# Reading a nanobody interface, swap by swap

The target is a nucleoside-triphosphatase from *Brevundimonas*.

Target sequence: MGRRPLSPVPPAPGATLVLHGPVGGGKTPRASDLARAAALSGRRVGGVLALKTPAGRRYHDLWTGEEMAKEPAVDGEPVIEVGRFRFRAAAFAWAGQRIATAVAAGADLVIIDEVGPLELRGAGLAAALDALPPGLARVLLVRTGLEDAAAARFAVGPVAFDPPRD

Starting nanobody, numbered sequentially rather than by an antibody scheme: QVQLQESGGGLVQAGGSLRLSCTTSGFTDGLSLLSWFRQAPGEEREFVGRINLLSGATRYADSVKGRFTISRDNAKNTFYLQMNSLKTEDTAVYYCAARVLLSTDYYWGQGTQVTVSS

Backbone model:
């Protein structure tokens, strides 16, 4: 079994972890491990994971466990196009609101799945990321190739990369 | 595999209190949610409340909000449902259910009967 042997280390308060890898390369399972490690150490984890299910992609709110379908859009509802995908605009609004709600309720770590080209141009989850308090630790899931841009746009404090880049 | 066992059910007068327990055992890595559901005769199973193990956040159905409280005892892998100000409409079989973060599957207990008499 080619599992990762080291437990992930959640970022300290005021720090950013960029959790990077290719599409389908196991970023979400690694984020789940991070969430669990943080919770075991007494931290309160918020944010959203983007899960792929047989019915389509959905956001999972780490604070409540509630979910919102990202697809398919129903007739007449606004969509956001990302490459060949047509996602419900309501799902991004929902996820942003869930991130904000978790922070207001006392999350001391947020995990954001994910930061991509949409966020880098100020859409998608960008407003929710911009509103995070600067002392709040954050994990940003980022596909290979966008690590530096995501860190430049959204990181606070010390920035670490998983896997390491040095 | 996760195993769940409820206990603490019984007969109680309206206005009274009862505390249910849910003990988890077996493979418990990755559990992210612990929920309580109930089912009255001839009705569909309904959500009662949930605790998120990653955040500590709780959520309750409107019908029980302010009367029921979920808590946990980390030392014993046990979760509690404290039920206060009980009403006859709270009569049901109560189930605990647990979910692993990356799975859509729930693991269910066998249920414990709560009967509220007038």
């Amino acid at each position: 079994m080619g599992r990762r042997p080291l437990s992930p280390v959640p970022p300290a308060p005021g720090a950013t972890l960029v959790l990077h890898g290719p599409v389908g390369g196991g970023k979400t399972p690694r984020a789940s491990d991070l969430a669990r490690a943080a919770a075991l150490s007494g931290r309160r984890v918020g944010g959203v994971l983007a899960l792929k299910t047989p019915a389509g992609r959905r956001y999972h709110d780490l604070w409540t466990g509630e979910e919102m379908a990202k697809e398919p859009a129903v007739d007449g509802e606004p969509v956001i196009e990302v490459g060949r995908f047509r996602f419900r605009a309501a799902a991004f609004a929902w996820a942003g609101q869930r991130i904000a709600t978790a922070v207001a309720a006392g999350a001391d770590l947020v995990i954001i799945d994910e930061v991509g080209p949409l966020e880098l141009r100020g859409a998608g989850l960008a407003a929710a990321l911009d509103a995070l308090p600067p002392g709040l630790a954050r994990v940003l899931l980022v596909r290979t190739g966008l690590e530096d841009a995501a860190a430049a746009r959204f990181a606070v404090g010390p920035v670490a990369f998983d896997p390491p880049r040095d | 595999q996760v195993q769940l066992q409820e206990s603490g059910g019984g007969l109680v007068q309206a206005g009274g209190s009862l505390r249910l327990s849910c003990t988890t055992s077996g493979f418990t890595d990755g559990l992210s949610l612990l929920s309580w559901f109930r089912q009255a005769p001839g009705e569909e199973r309904e959500f009662v409340g949930r605790i998120n193990l990653l955040s500590g956040a709780t959520r309750y159905a409107d019908s029980v909000k302010g009367r029921f409280t979920i808590s946990r005892d980390n030392a014993k892998n046990t979760f509690y449902l404290q039920m206060n100000s009980l009403k006859t409409e709270d009569t049901a079989v109560y189930y605990c259910a647990a979910r692993v973060l990356l799975s859509t599957d729930y693991y269910w207990g066998q249920g414990t009967q709560v009967t509220v008499s007038s």

Every structure and binding outcome here is a prediction, with no affinity measurement behind it.

## The CDR2 loop and a CDR3 leucine

Q: The first candidate is S55→M/L101→H. Binder S55 hydrogen-bonds with target R44 and W63, while binder L101 nestles among target S32, L49, H60 and L62. Is the candidate expected to bind less well than the starting nanobody, our initial reference?

A: Yes, far weaker binding is predicted. No reliable binding arrangement emerges, so neither swap can be singled out.

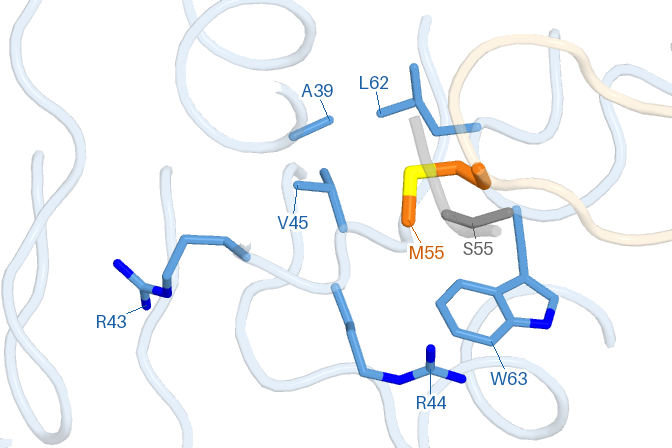
S55→M near target R44, L62 and W63, with the old side chain gray, the new one orange and target residues blue. Each close-up shows one of several predicted models, with close polar atoms joined by dashes; the description keeps to bonds found in a majority of the models.

Q: Binder L54 touches target A35 and shares a backbone hydrogen bond with V45; binder L101 sits against the target's L49 and L62. Which way does L54→I/L101→I shift predicted affinity?

A: Steeply downward, with no convincing complex. Isoleucine is as greasy as leucine but branches nearer the backbone, which suggests shape matters at one or both positions.

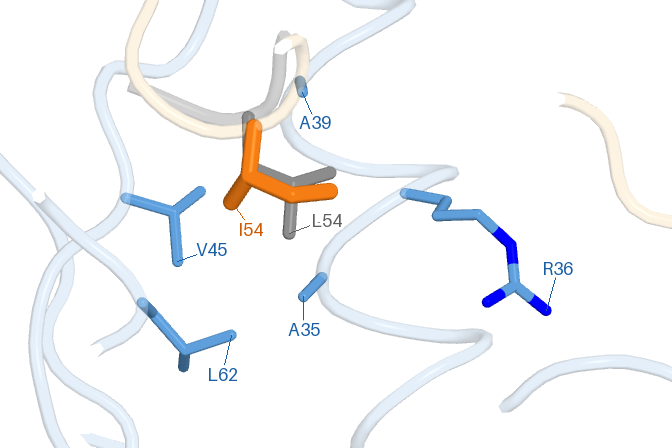
L54→I beside target A35, R36, A39, V45 and L62.

Q: Binder G56, in CDR2, has no lasting contact with the target. Would G56→R be expected to bind less well than the reference?

A: No, it is predicted to bind better, and becomes the reference. The arginine hydrogen-bonds to the backbone of target G42 and lies along R44, apparently outweighing the repulsion between like charges. Elsewhere, binder D29 gains a salt bridge to target R36, and binder N52 stops packing against target W63.

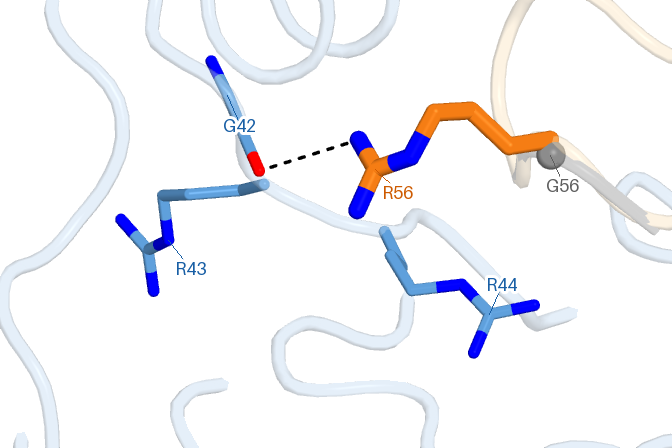
G56→R with target G42, R43 and R44.

Q: Binder N52 hydrogen-bonds to the backbone of target L62 and W63. Is N52→Y expected to bind less well?

A: Yes, much weaker binding is predicted. Tyrosine instead bonds to target T64's backbone and rests on T64 and G65, while binder L33 and A57 lose their packing. The ring is probably too long to present a polar group where asparagine does.

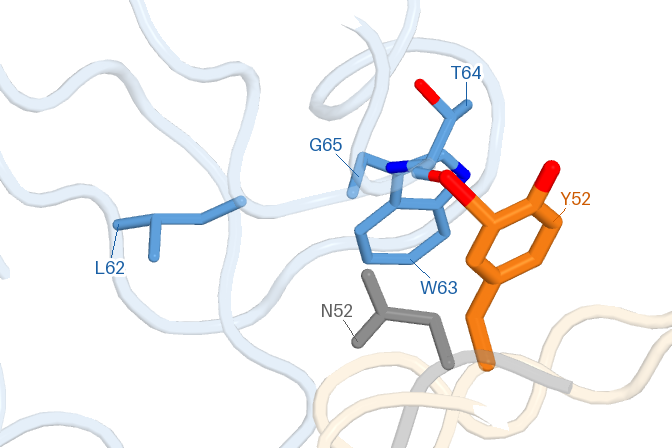
N52→Y along target L62, W63, T64 and G65.

Q: Binder S55 rests against target W63 and bonds to its backbone, while its own backbone bonds to target R44. In which direction does S55→M alone move modelled affinity?

A: Downward; predicted affinity drops sharply, and the nanobody cannot be placed with confidence. Methionine adds bulk and removes the hydroxyl, likely spoiling a close polar fit. This swap could account for the first candidate's result, leaving L101→H unresolved.

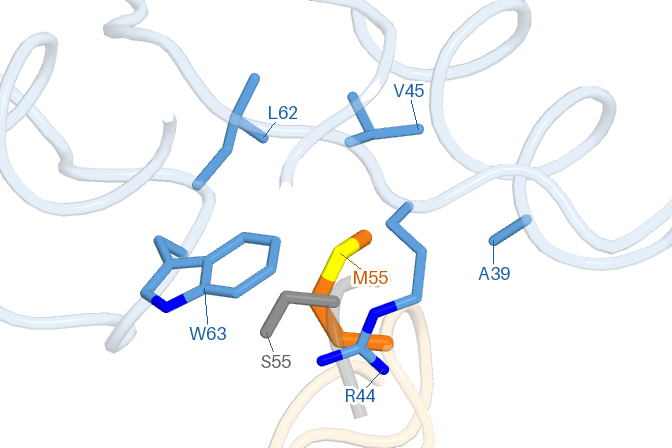
S55→M among target A39, R44, V45, L62 and W63.

## CDR1 and the edge of CDR3

Q: Binder G30, in CDR1, only grazes target R36. Would G30→V be predicted to bind less well?

A: No, modelled binding improves, and the swap joins G56→R in the reference. Valine settles against S32 and R36 on a target helix, plausibly filling space that glycine leaves empty. Target R36 trades its salt bridge with binder D29 for a hydrogen bond to the backbone of binder T28.

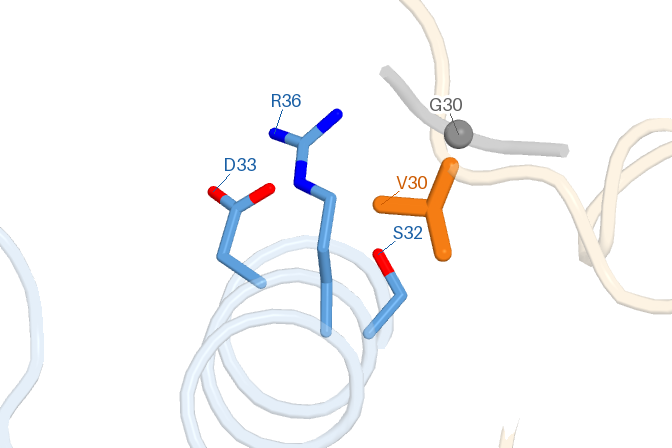
G30→V facing target S32, D33 and R36.

Q: Binder L33, also in CDR1, leans on target G65. Is a loss of affinity expected with L33→F?

A: Yes, weaker binding is predicted. Phenylalanine still meets target G65 and finds no new partner, so the contacts do not explain the decline.

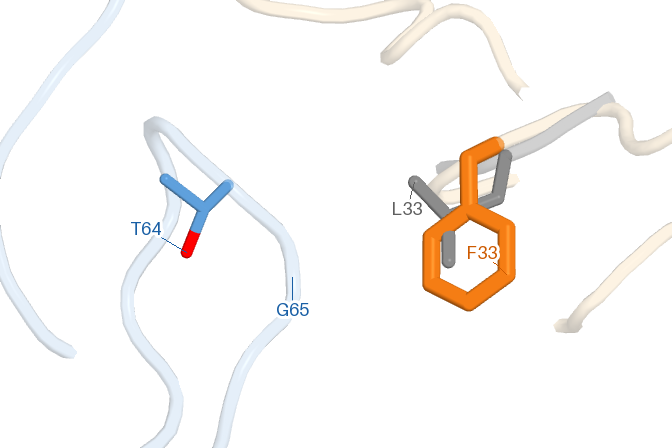
L33→F next to target T64 and G65.

Q: Binder D105, in CDR3, makes no consistent target contact. Which way does D105→E shift computed affinity?

A: Neither way; predicted affinity is about the same, and the reference keeps D105. Glutamate preserves the charge and also stays clear of the target, which probably explains the indifference.

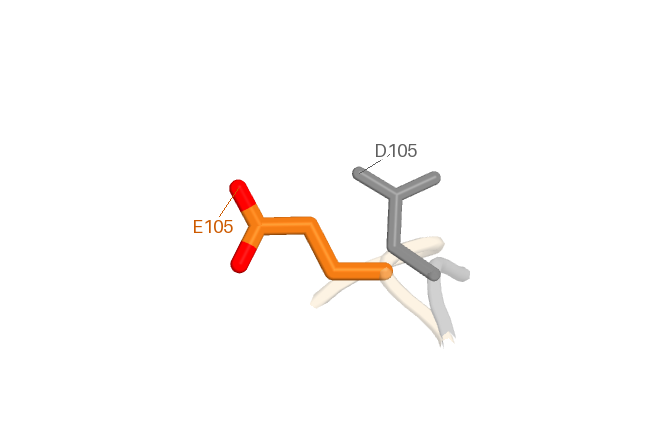
D105→E, with no target residue near enough to draw.

## The CDR2 tip beside target V45 and W63

Q: Binder L54 engages target A35 and V45, and binder S55 holds target R44 and W63. Would L54→I/S55→Y be expected to bind less well than the reference?

A: Yes, far less well by prediction. The nanobody docks differently, with its I54 making no stable contact and its Y55 against target P133 and P134. The altered tip seems incompatible with the original site.

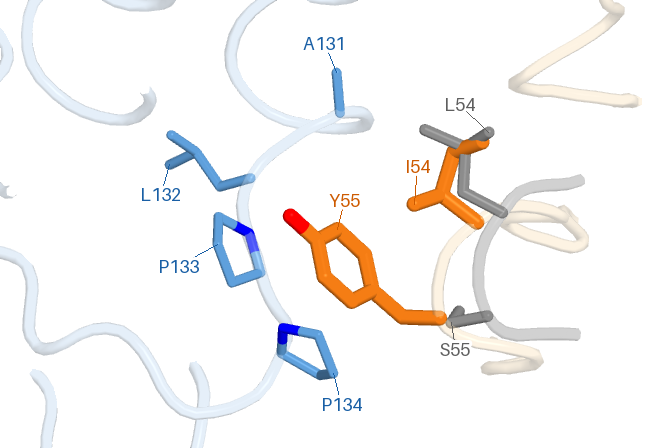
L54→I/S55→Y near target A131, L132, P133 and P134, with the old binder overlaid on the new pose.

Q: Now take S55→Y alone, replacing the serine that bonds with target R44 and W63. Is this candidate expected to bind less well?

A: Yes, a large loss is predicted. The pose changes again, bringing tyrosine to target P133 and P134, so the disruption does not require L54→I. Tyrosine has a hydroxyl, but presumably holds it too far out to imitate serine.

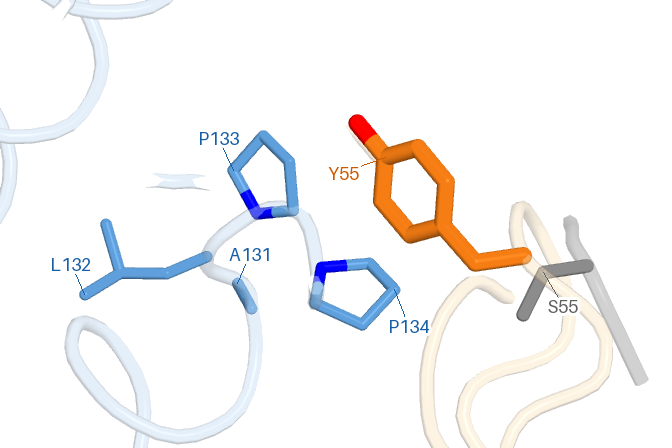
S55→Y by target P133 and P134, with the old binder superimposed on the new pose.

Q: S55→R puts a long, charged side chain where binder S55 tucks against target W63. Where does modelled affinity go?

A: Far downward, the prediction says, and no dependable pose appears. Methionine, tyrosine and arginine differ chemically but all dwarf serine, making lack of room the simplest shared explanation.

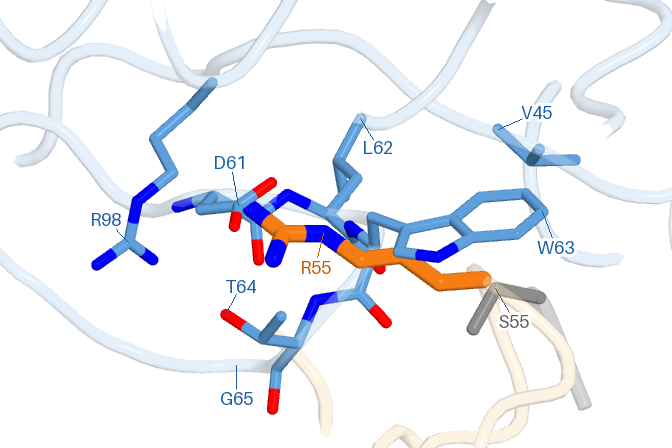
S55→R laid onto the earlier design's pose, near target D61, L62, W63 and R98.

## CDR3 and the hydrophobic contacts

Q: Binder L53, in CDR2, just brushes target A39, and binder T104, in CDR3, has no regular partner. Would L53→V/T104→R be predicted to bind less well?

A: No, it is expected to bind better, and both swaps enter the reference. Binder V53 remains marginal, while R104 stretches across target L51, T53 and E67, despite the nearby positive charge of target R58. It forms a salt bridge with E67 as binder R99 loses its own. These contacts point toward the arginine, but neither swap is tested alone, so the credit belongs to the pair.

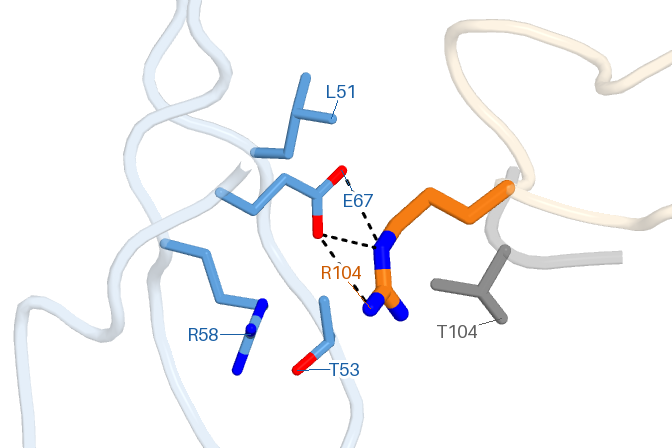
T104→R with target L51, T53, R58 and E67.

Q: Binder L54 fits against target A35 and pairs backbones with V45. Is L54→Y expected to weaken binding?

A: Yes, greatly weakened binding is predicted. Tyrosine keeps those contacts and adds target R36 and L62, while binder N74 reaches target L40. However, binder T28 loses its hydrogen bond, R50 its salt bridge to target E66, and A57 its contact with target W63. Accommodating the ring seems to unseat other parts of the interface.

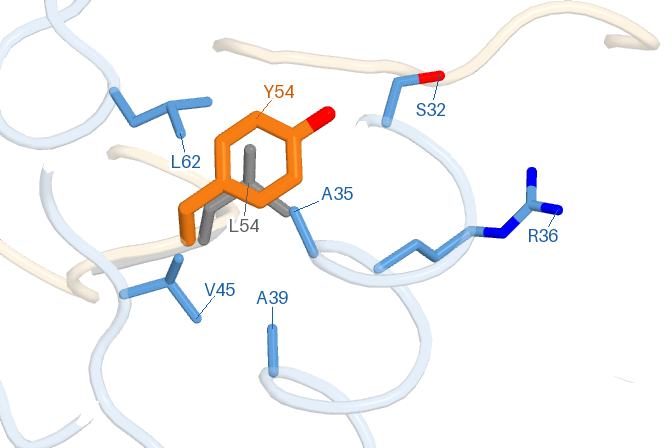
L54→Y amid target A35, R36, V45 and L62.

Q: Binder L54 covers target A35, and binder L102, in CDR3, covers target P29 and S32. In which direction does L54→D/L102→A push predicted affinity?

A: Downward; computed affinity falls a long way, with no trustworthy complex to inspect. Aspartate may bury a charge in greasy surroundings and alanine may leave a gap, but their effects cannot be separated.

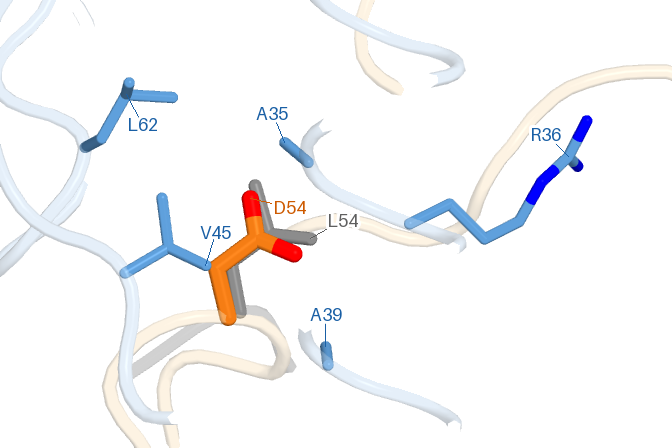
L54→D placed on the earlier design's pose, beside target A35, A39, V45 and L62.

Q: Binder L101 reaches target S32, L49, H60 and L62. Would L101→V be expected to bind less well than the reference?

A: Yes, predicted binding is weaker. Valine retains only target S32, and binder T28 loses its bond to target R36. Although still hydrophobic, the side chain appears too short to span this patch.

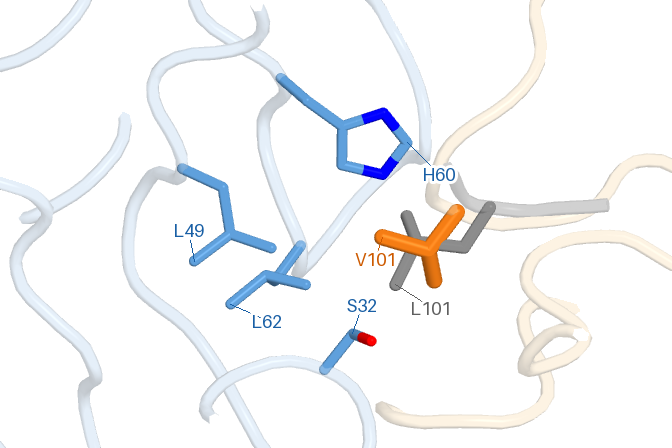
L101→V with target S32, L49, H60 and L62.

## Target backbone and the helix facing CDR1

Q: Binder N52 bonds to the backbone of target L62 and W63, and binder A57 touches that same tryptophan. Is N52→L/A57→E expected to bind less well?

A: Yes, far weaker binding is predicted. Leucine meets target T64 but cannot replace the hydrogen bonds. Glutamate stays against target W63 and gains a salt bridge with R44, yet binder R50 lets go of target E66, and binder R56 of target G42. The losses plausibly outweigh the new bridge, though either swap could be responsible.

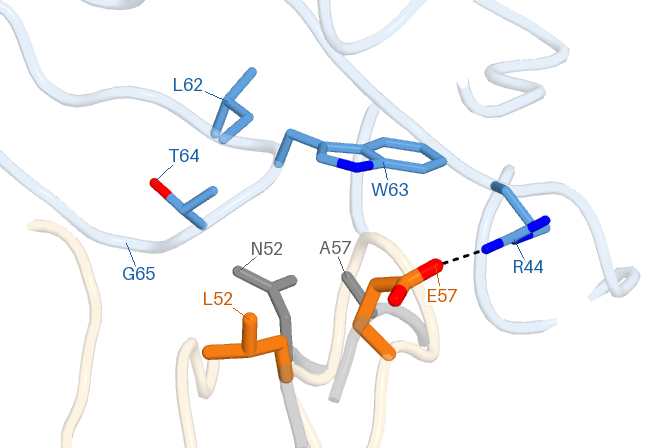
N52→L/A57→E near target R44, L62, W63 and T64.

Q: Binder V30 presses against target S32 and R36. Which way does V30→G, restoring the starting residue, shift modelled affinity?

A: Downward; predicted affinity drops heavily. Glycine merely skims those residues, and binder N52's renewed packing against target W63 does not appear to compensate. Valine probably helps by covering the helix, and perhaps by stiffening CDR1.

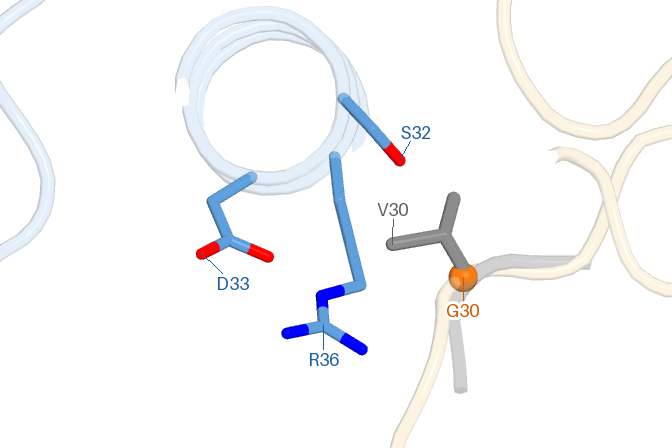
V30→G opposite target S32, D33 and R36.

Q: V30→G/N52→S replaces both the valine against target S32 and R36 and the asparagine bonded to target L62 and W63. Would it be predicted to bind less well?

A: Yes, modelled binding is far poorer. Serine keeps the bonds to the target backbone and touches T64, but glycine hardly reaches target R36, which also loses its bond to binder T28. Since V30→G alone is already very costly, serine's own effect remains uncertain.

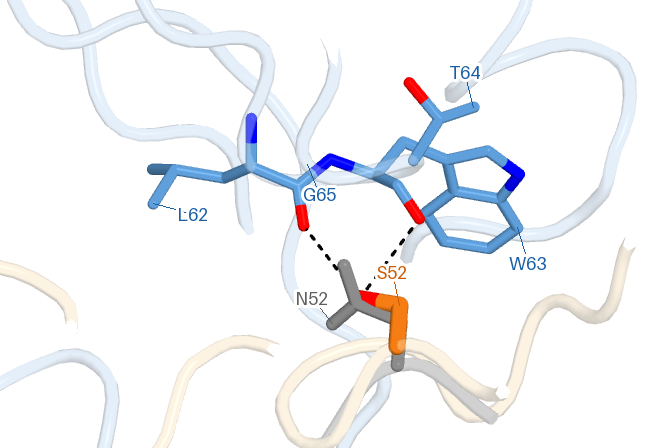
N52→S alongside target L62, W63, T64 and G65.

## The whole interface

The best design overall carries G30→V/L53→V/G56→R/T104→R and is predicted to bind far better than the start.

Its sequence: QVQLQESGGGLVQAGGSLRLSCTTSGFTDVLSLLSWFRQAPGEEREFVGRINVLSRATRYADSVKGRFTISRDNAKNTFYLQMNSLKTEDTAVYYCAARVLLSRDYYWGQGTQVTVSS

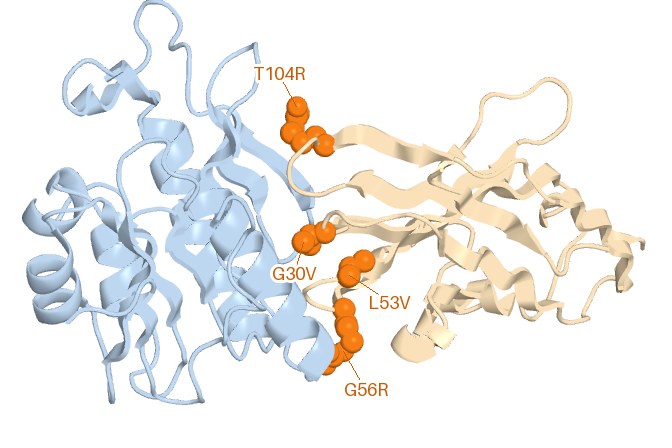
The final complex, with the target pale blue, the binder pale orange and side chains that differ from the start as orange spheres.

The predictions favor a closely fitting CDR2 that hydrogen-bonds to the target's backbone. That means a compact polar residue at binder position 52, with asparagine the supported choice, leucine at 54 against target A35, and little serine at 55 beside target W63. Around them, binder A57 touches W63, and binder R50 and R59 pair with target E66.

They also favor aliphatic side chains of matching size: binder V30 against target S32 and R36, binder L33 over target G65, and binder L101 reaching target L49, H60 and L62. Binder L102 covers target P29 and S32, though its contribution is never isolated. Long, positive side chains find room at binder position 56, which reaches the backbone of target G42 and R43, and at 104, which pairs with target E67 and is favored in combination with binder V53.

What the predictions discourage is bulk at binder position 55, aromatic rings at 33, 52 or 54, a shorter side chain at 101, and glycine at 30. On this surface, an added contact is unlikely to help if it displaces the hydrogen bonds and packing already there.